Engineer: The target is a muconolactone isomerase domain-containing protein from Actinomycetes: MRTMLVIHMDTQKASRMIDNNEMAQFMQSALERLRPEAAYFGPHGGARTAFVVIDLEEPSQLPSITEPFFSQLGATIEMFPVMTADDVRTGLQQLASS

The starting antibody Fv, with VH and VL each numbered sequentially, is: VH: QVQLVQSGAEVKKPGASVKVSCKASGYTFTDFYYHWVRQAPGQGLEWMGRINVHLYSAKYAPRLQDRVTMTRDTSTSTVYMELSSLRSEDTAVYYCARFGVFLEGEDYWGQGTTVTVSS VL: DVVMTQSPLSLPVTLGQPASISCKSSQSYYRVLRGNGLNWFQQRPGQSPRRLIYEASKRASGVPDRFSGSGSGTDFTLKISRVEAEDVGVYYCMQEGKNTDTFGQGTRLEIK

Co-folded model of the target and the binder:
């Protein structure tokens, strides 16, 4: 299921990773493991934030997906399903035929 | 230095199974996808499947999905490919490979494992 | 199921001349972060394959700049600006898909 992750990084932990030159490798490894459809980065709500779109295959994957962000970045994570424009079109066609 | 070292050549009879191992060394095993690719004598490359070691999720070529299983053992940094119900057309060199998408230039191939299926 | 069609299947080339290989996919698969996920591999005689191009147009580490990739959607091209003797081998495209990856049938490049 196409799922948006909004990953809010703890300012002090993220700053320490940047100061230690660890952030680039952490993020590259995270993206390699997740292989997301899309990823965007920028400040949001006063925190360094990542917006990552993944295919969540099974709920049991959640600990493996989220723990590195919790433990190393002190992150808070929002998760919700999202649709492409094609998904919206398909869904509206199905709704009209029900 | 990163290396992918595969298990040795195998000779099998039709109907048997084969399990090929691929041991990774040098760097973080769990950060990567591992692919299995085979090549029959005189033929092109055939993608068999891939395994996400971190999420423990495997995807298989549709033609093989009923006969192939890919697994891993993180304690030994090893991925496995098992092919069951072997046929003579399964005679091939079997490669494991690691392709980085965001870790550019970090592609590695195993040396290949020859599997011969003979009656 | 995705089908990747390469042309030509055999490509005799004079040393120093350009070469071009086409790859067509039966289905487009695009992601913002990784594009079409189209790869080009080279297999020299008696060797394991190696990746030349990823994300349709990005050269892998250690690949000479005479190799270039282009294309989008379902149509992709590998070009060699000036063929050298070491370029002899078989070239494969491969499209990364959501659930499956698919190789083309290969193009044999030979020096004539």
């Amino acid at each position: 299921m196409r799922t948006m992750l909004v990953i809010h990084m703890d300012t002090q932990k993220a700053s320490r990773m940047i100061d230690n030159n660890e952030m680039a490798q952490f993020m590259q490894s995270a993206l390699e493991r997740l292989r997301p459809e899309a990823a965007y980065f920028g400040p949001h709500g006063g925190a360094r934030t990542a917006f990552v779109v993944i295919d969540l295959e099974e709920p049991s994957q959640l600990p493996s997906i989220t723990e590195p962000f919790f433990s190393q970045l002190g992150a808070t994570i929002e998760m919700f399903p999202v649709m492409t424009a094609d998904d919206v079109r398909t869904g509206l066609q199905q709704l009209a035929s029900s | 230095q990163v290396q992918l070292v595969q298990s040795g050549a195998e000779v099998k009879k039709p109907g048997a199974s084969v399990k090929v191992s691929c041991k990774a060394s040098g760097y973080t095993f769990t950060d990567f996808y591992y692919h299995w690719v085979r090549q029959a004598p005189g033929q092109g490359l055939e993608w068999m499947g891939r395994i996400n070691v971190h999420l423990y999720s495997a995807k298989y070529a549709p033609r093989l999905q009923d006969r192939v299983t890919m697994t891993r053992d993180t304690s030994t940094s090893t991925v496995y490919m098992e092919l069951s119900s072997l046929r003579s057309e399964d005679t091939a060199v079997y490669y494991c490979a690691r392709f980085g998408v965001f870790l550019e230039g970090e592609d590695y191939w195993g040396q290949g494992t020859t599997v011969t299926v003979s009656s | 199921d995705v089908v990747m069609t390469q042309s030509p299947l055999s490509l005799p080339v004079t040393l120093g001349q350009p070469a071009s290989i086409s790859c067509k996919s039966s289905q487009s698969y695009y992601r913002v972060l990784r594009g079409n996920g189209l790869n080009w591999f080279q297999q020299r005689p008696g060797q394991s394959p190696r990746r030349l191009i990823y994300e349709a147009s990005k050269r892998a580490s250690g690949v000479p700049d005479r190799f270039s990739g282009s294309g989008s959607g379902t149509d992709f091209t590998l070009k060699i600006s000036r063929v050298e003797a070491e370029d002899v081998g078989v070239y494969y495209c491969m499209q990364e898909g959501k659930n499956t990856d698919t190789f083309g049938q290969g193009t044999r490049l030979e020096i004539k």

Where does it sit?

Analyst: All structures and binding changes here are computed predictions, not laboratory measurements. VH meets a target helix around S29, E32 and R33, the following loop at R35, and nearby E57 and S64. VL pairs with the target strand at E37 through backbone hydrogen bonds and forms a salt bridge to target D55.

Engineer: What does VH D31W with VL R34E do?

Analyst: The pair is predicted to be deleterious. VH D31, in CDR-H1, hydrogen-bonds to target S29 and forms a salt bridge with target R33, a charge pairing tryptophan cannot supply. VL R34E might relieve repulsion near target R35, but the candidate has no reliable pose to show it. The starting design remains the parent sequence.

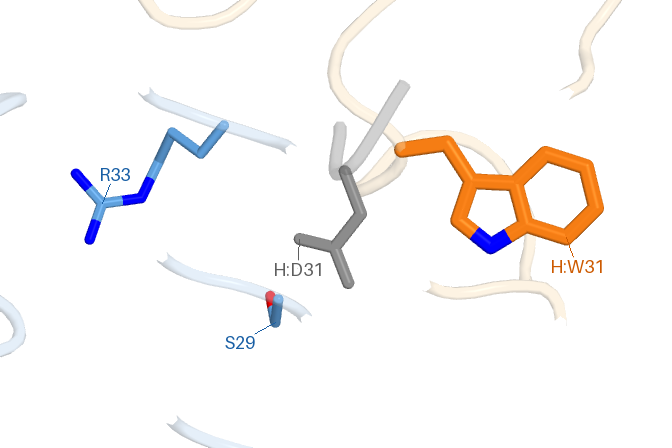
VH D31W beside target S29 and R33, with the old side chain gray, the new one orange and target residues blue. In every panel, a dashed line is a polar contact in that particular model; the text follows the consensus of the predictions, so the two can differ.

Engineer: And VH D31W/R50Q?

Analyst: That is predicted to destabilize the complex greatly, and it is dropped. Besides losing the aspartate, it changes VH R50 in CDR-H2, which has no consistent target contact. The arginine may support the binding loops, but the pose is uncertain and the substitutions cannot be separated.

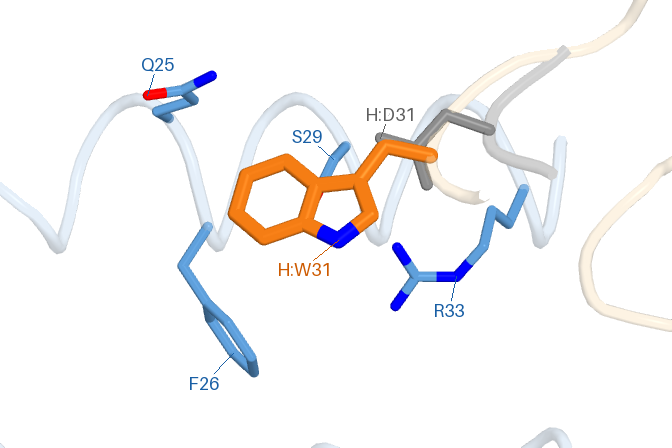
VH D31W with target Q25, F26, S29 and R33.

Engineer: What about VH D31L alone?

Analyst: It is predicted to be deleterious, so aspartate stays. The candidate cannot be placed confidently, but leucine is similar in size and has neither charge nor a polar side chain. The likely cost is the lost bonding to target S29 and R33.

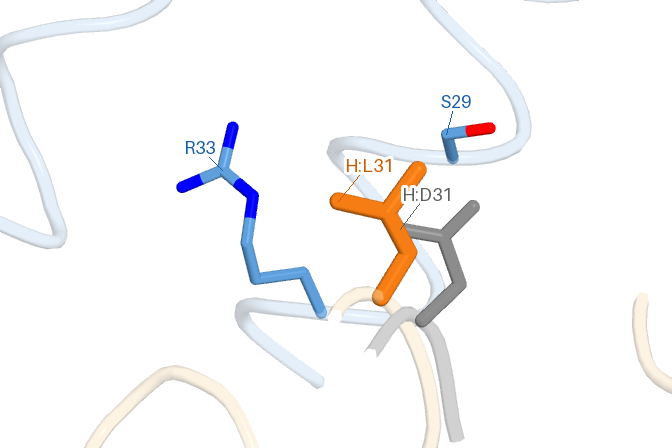
VH D31L with target S29 and R33.

Engineer: How does VH R50N/L55N fare?

Analyst: The prediction is strongly deleterious, and the parent sequence stands. VH L55 only grazes target R33, Q61, S64 and I65, and no dependable pose emerges for the asparagines. Such light contacts hardly explain the loss. Both candidates replacing VH R50 fare very badly, suggesting an indirect role without isolating it.

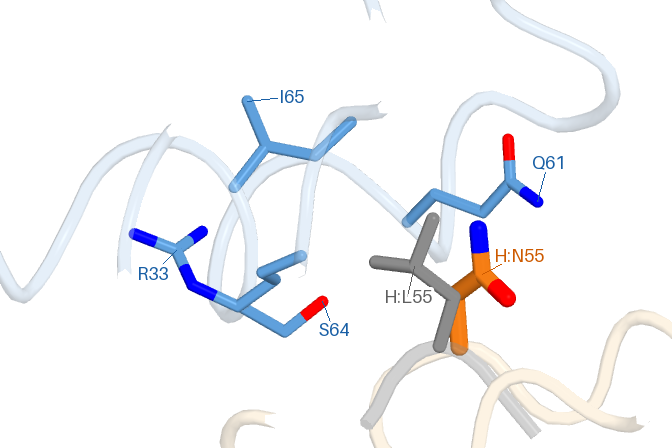
VH L55N with target R33, Q61, S64 and I65.

Engineer: What happens with VL R31K/L33Y, in CDR-L1?

Analyst: It is predicted to destabilize the complex and is set aside. VL R31 rests against target E37, while VL L33 bonds to that residue's backbone and fits against target P36, A38 and A39. Tyrosine may be too bulky there, although an unresolved pose and the accompanying lysine leave that open.

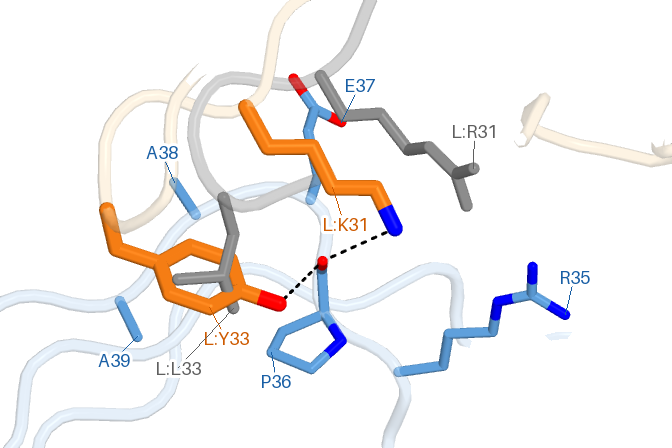
VL R31K/L33Y with target R35 through A39.

Engineer: And VH H54Y, in CDR-H2?

Analyst: This substitution is predicted to be beneficial and enters the parent sequence. Like histidine, tyrosine lies against target R33 and S64 and hydrogen-bonds to the S64 backbone. Elsewhere, VH V101 gains packing against target R35. Since the local partners are unchanged, a better fit by the larger ring is only an inference.

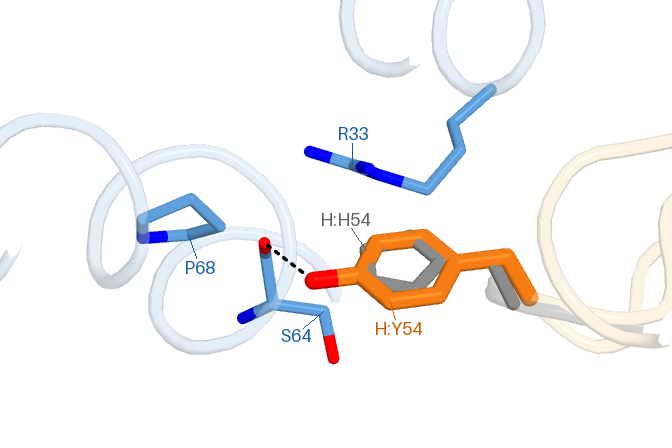
VH H54Y with target R33, S64 and P68.

Engineer: What does VH D31F/N52E give?

Analyst: A large predicted destabilization, so neither is kept. Phenylalanine cannot reproduce the polar bonds of VH D31, and glutamate cannot donate the hydrogen bond that VH N52 probably offers the backbone of target R33. No convincing pose emerges, plausibly because both substitutions disturb the hold on the same arginine.

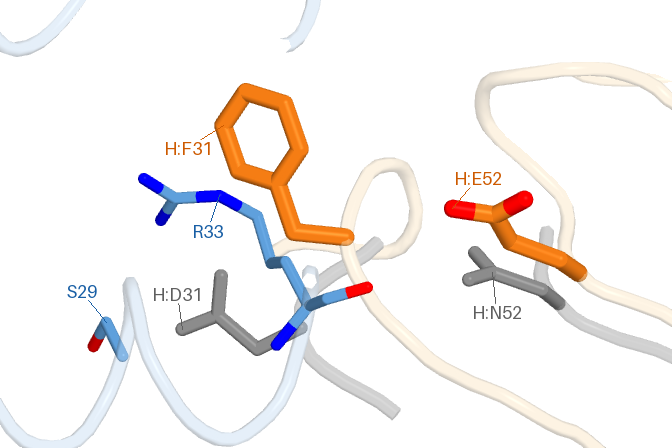
VH D31F/N52E laid onto the parent sequence's pose, with target S29 and R33.

Engineer: How about VH G100K/V101R, in CDR-H3?

Analyst: It is predicted to be strongly deleterious and is discarded. VH G100 skims target E32, while VH V101 bonds to E32 through its backbone and packs against target R35. Afterward, the lysine finds no steady partner and the arginine only brushes E32. VH D31 loses its polar bonds, VH F99 loses its backbone bond to target R35, and VH R50 ends up near that like charge. Despite some new packing elsewhere, the long cationic side chains seem to shift the interface.

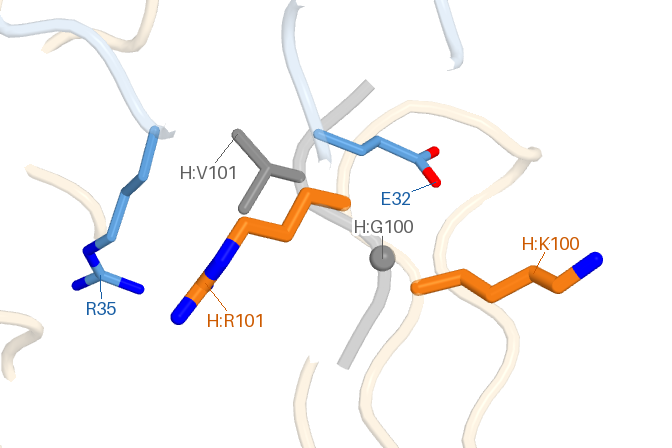
VH G100K/V101R with target E32 and R35.

Engineer: What about VH T30I with VL R31K?

Analyst: Together they are predicted to be deleterious, leaving the parent sequence unchanged. VH position 30 has only a glancing contact with target R33 either way, and the VL lysine lies against target E37 as arginine does. The contacts do not explain the decline.

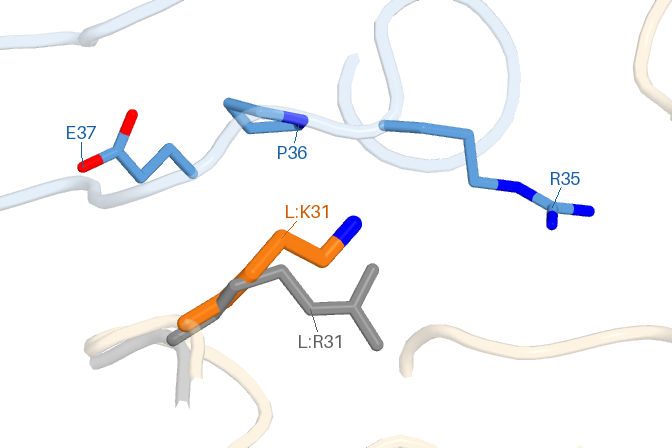
VL R31K with target R35, P36 and E37.

Engineer: And VH Y33H, in CDR-H1?

Analyst: It is predicted to be neutral, so tyrosine stays. Histidine preserves the packing against target R35 and adds a hydrogen bond to the backbone of target R33, while VH L55 settles against target I65. Either ring appears to serve, and extra contacts need not improve a design.

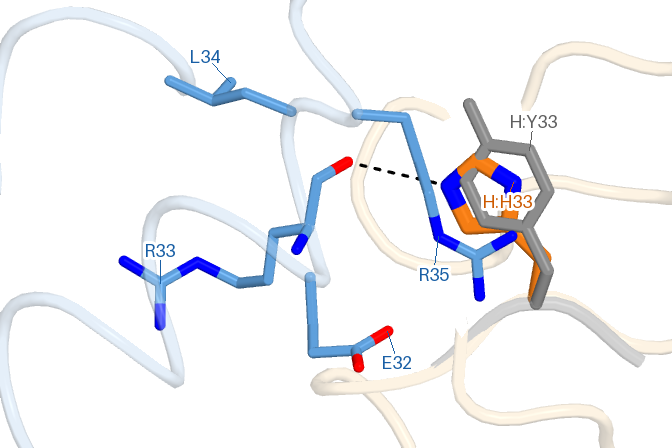
VH Y33H with target E32, R33, L34 and R35.

Engineer: What comes of VH D31W with VL V32Y?

Analyst: This candidate is predicted to destabilize the complex severely and is not retained. VL V32 pairs with the backbone of target E37 and touches target A38 and Y40. Tyrosine could crowd that strand, compounding the loss of the VH D31 salt bridge, but no trustworthy pose confirms it.

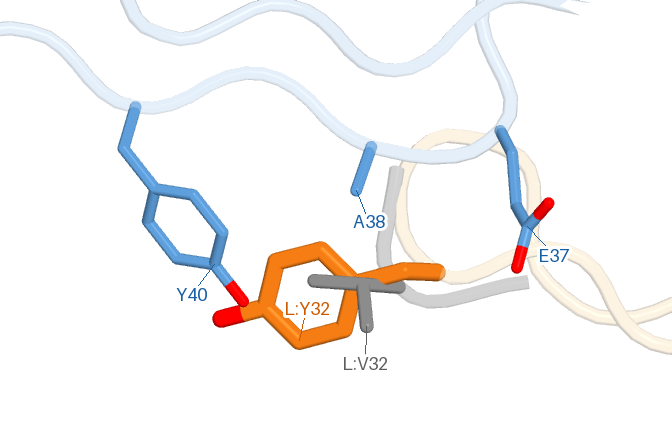
VL V32Y with target E37, A38 and Y40.

Engineer: How does VH Y54H with VL V32E compare?

Analyst: The combination is predicted to be deleterious, and the parent sequence holds. The VL glutamate keeps the backbone bond to target E37 and the contact with A38, but loses Y40. The VH histidine keeps tyrosine's partners, yet reverses a substitution predicted to be beneficial, so the glutamate may not be responsible.

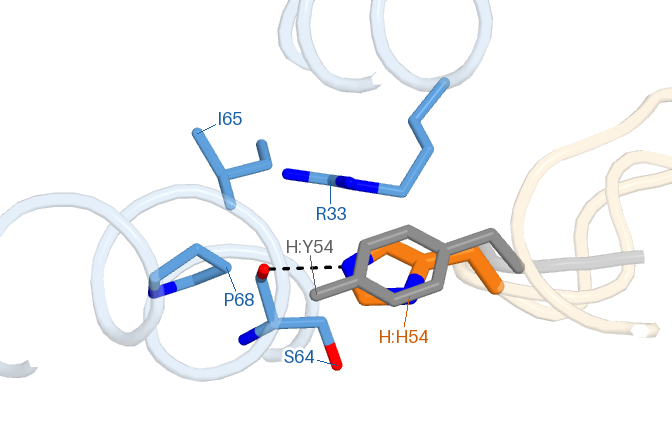
VH Y54H with target R33, S64, I65 and P68.

Engineer: What about VL R31T/A60D?

Analyst: It is predicted to stabilize the complex and becomes the parent sequence. Threonine retains arginine's packing against target E37, and VL position 60, in CDR-L2, has no regular target contact before or after. The gains lie elsewhere: VL E96 forms a salt bridge with target R35, and VH F102 and L103 meet target Q28 and S29, respectively. The Fv may seat better, though neither substitution can take sole credit.

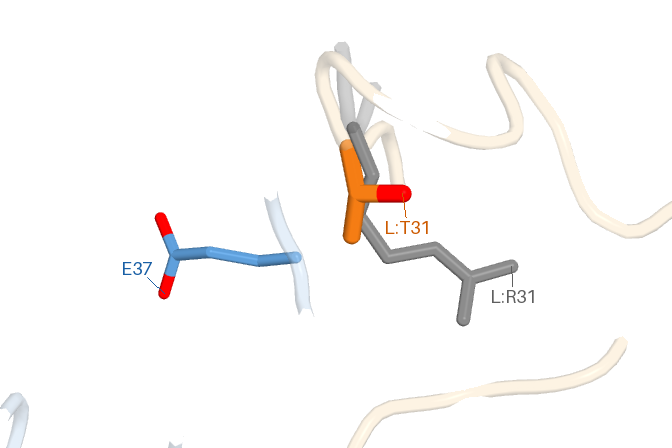
VL R31T with target E37.

Engineer: And VH E106K with VL V32E?

Analyst: The pair is predicted to be beneficial, and both carry forward. The VL glutamate keeps valine's contacts with target E37 and A38, and now also packs against and hydrogen-bonds to target Y40. A carboxylate suits a tyrosine hydroxyl, which may explain the gain. VH position 106, in CDR-H3, has no steady contact either way, but its charge reversal could contribute from a distance.

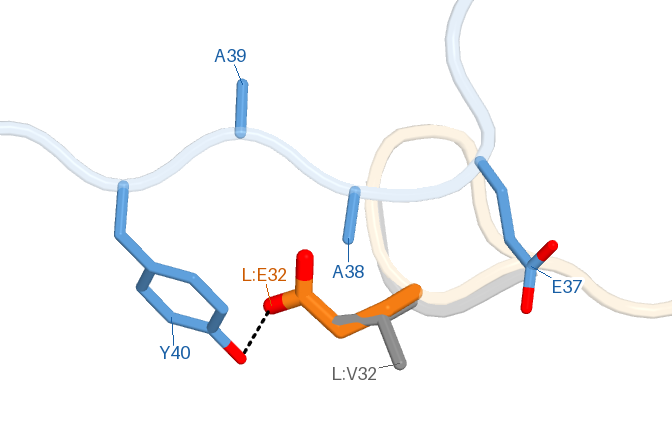
VL V32E with target E37, A38, A39 and Y40.

Engineer: What does VH S57T/K106E do?

Analyst: It is predicted to destabilize the complex, so neither is adopted. VH S57, in CDR-H2, hydrogen-bonds to target E57, whereas threonine merely brushes target E57 and Q61. Its extra methyl may spoil the bond's geometry. Restoring VH E106 adds no contact but could share in the loss.

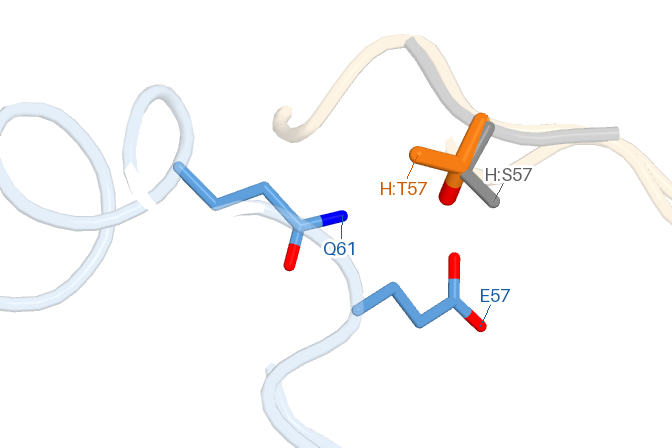
VH S57T with target E57 and Q61.

Engineer: Which design comes out best overall?

Analyst: The one carrying VH H54Y/E106K and VL R31T/V32E/A60D. Together these are predicted to stabilize the complex greatly relative to the start, with a confidently modelled interface. Its sequence is: VH: QVQLVQSGAEVKKPGASVKVSCKASGYTFTDFYYHWVRQAPGQGLEWMGRINVYLYSAKYAPRLQDRVTMTRDTSTSTVYMELSSLRSEDTAVYYCARFGVFLEGKDYWGQGTTVTVSS VL: DVVMTQSPLSLPVTLGQPASISCKSSQSYYTELRGNGLNWFQQRPGQSPRRLIYEASKRDSGVPDRFSGSGSGTDFTLKISRVEAEDVGVYYCMQEGKNTDTFGQGTRLEIK

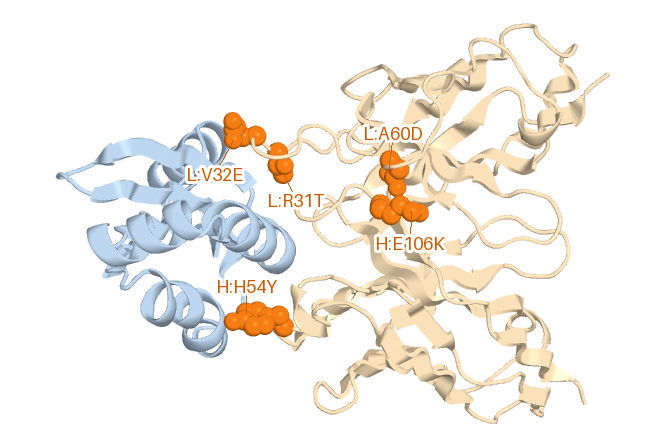
The final complex, with the target pale blue, the binder pale orange and side chains that differ from the start as orange spheres.

Engineer: So what does this target want from a binder?

Analyst: Around target R33, the predictions favor an acidic VH D31, a hydrogen-bonding VH N52 and tyrosine over histidine at VH 54. Target E32 takes backbone hydrogen bonds from VH V101, F102 and L103, whose hydrophobic side chains cover the helix and adjoining loop. Target R35 accepts a tyrosine or histidine ring at VH 33 and a countercharge from VL E96.

Along the strand, they favor backbone pairing from VL 32 and 33 to target E37, with leucine at VL 33 and, in the final background, glutamate at VL 32 reaching target Y40. VH S57 and K59 complement target E57, and VL K98 pairs with target D55.

They disfavor hydrophobic replacements for VH D31. On the less certain evidence of paired substitutions, they also argue against replacing VH R50, long cationic side chains at VH 100 and 101, threonine at VH 57, lysine at VL 31, and tyrosine at VL 32 or 33.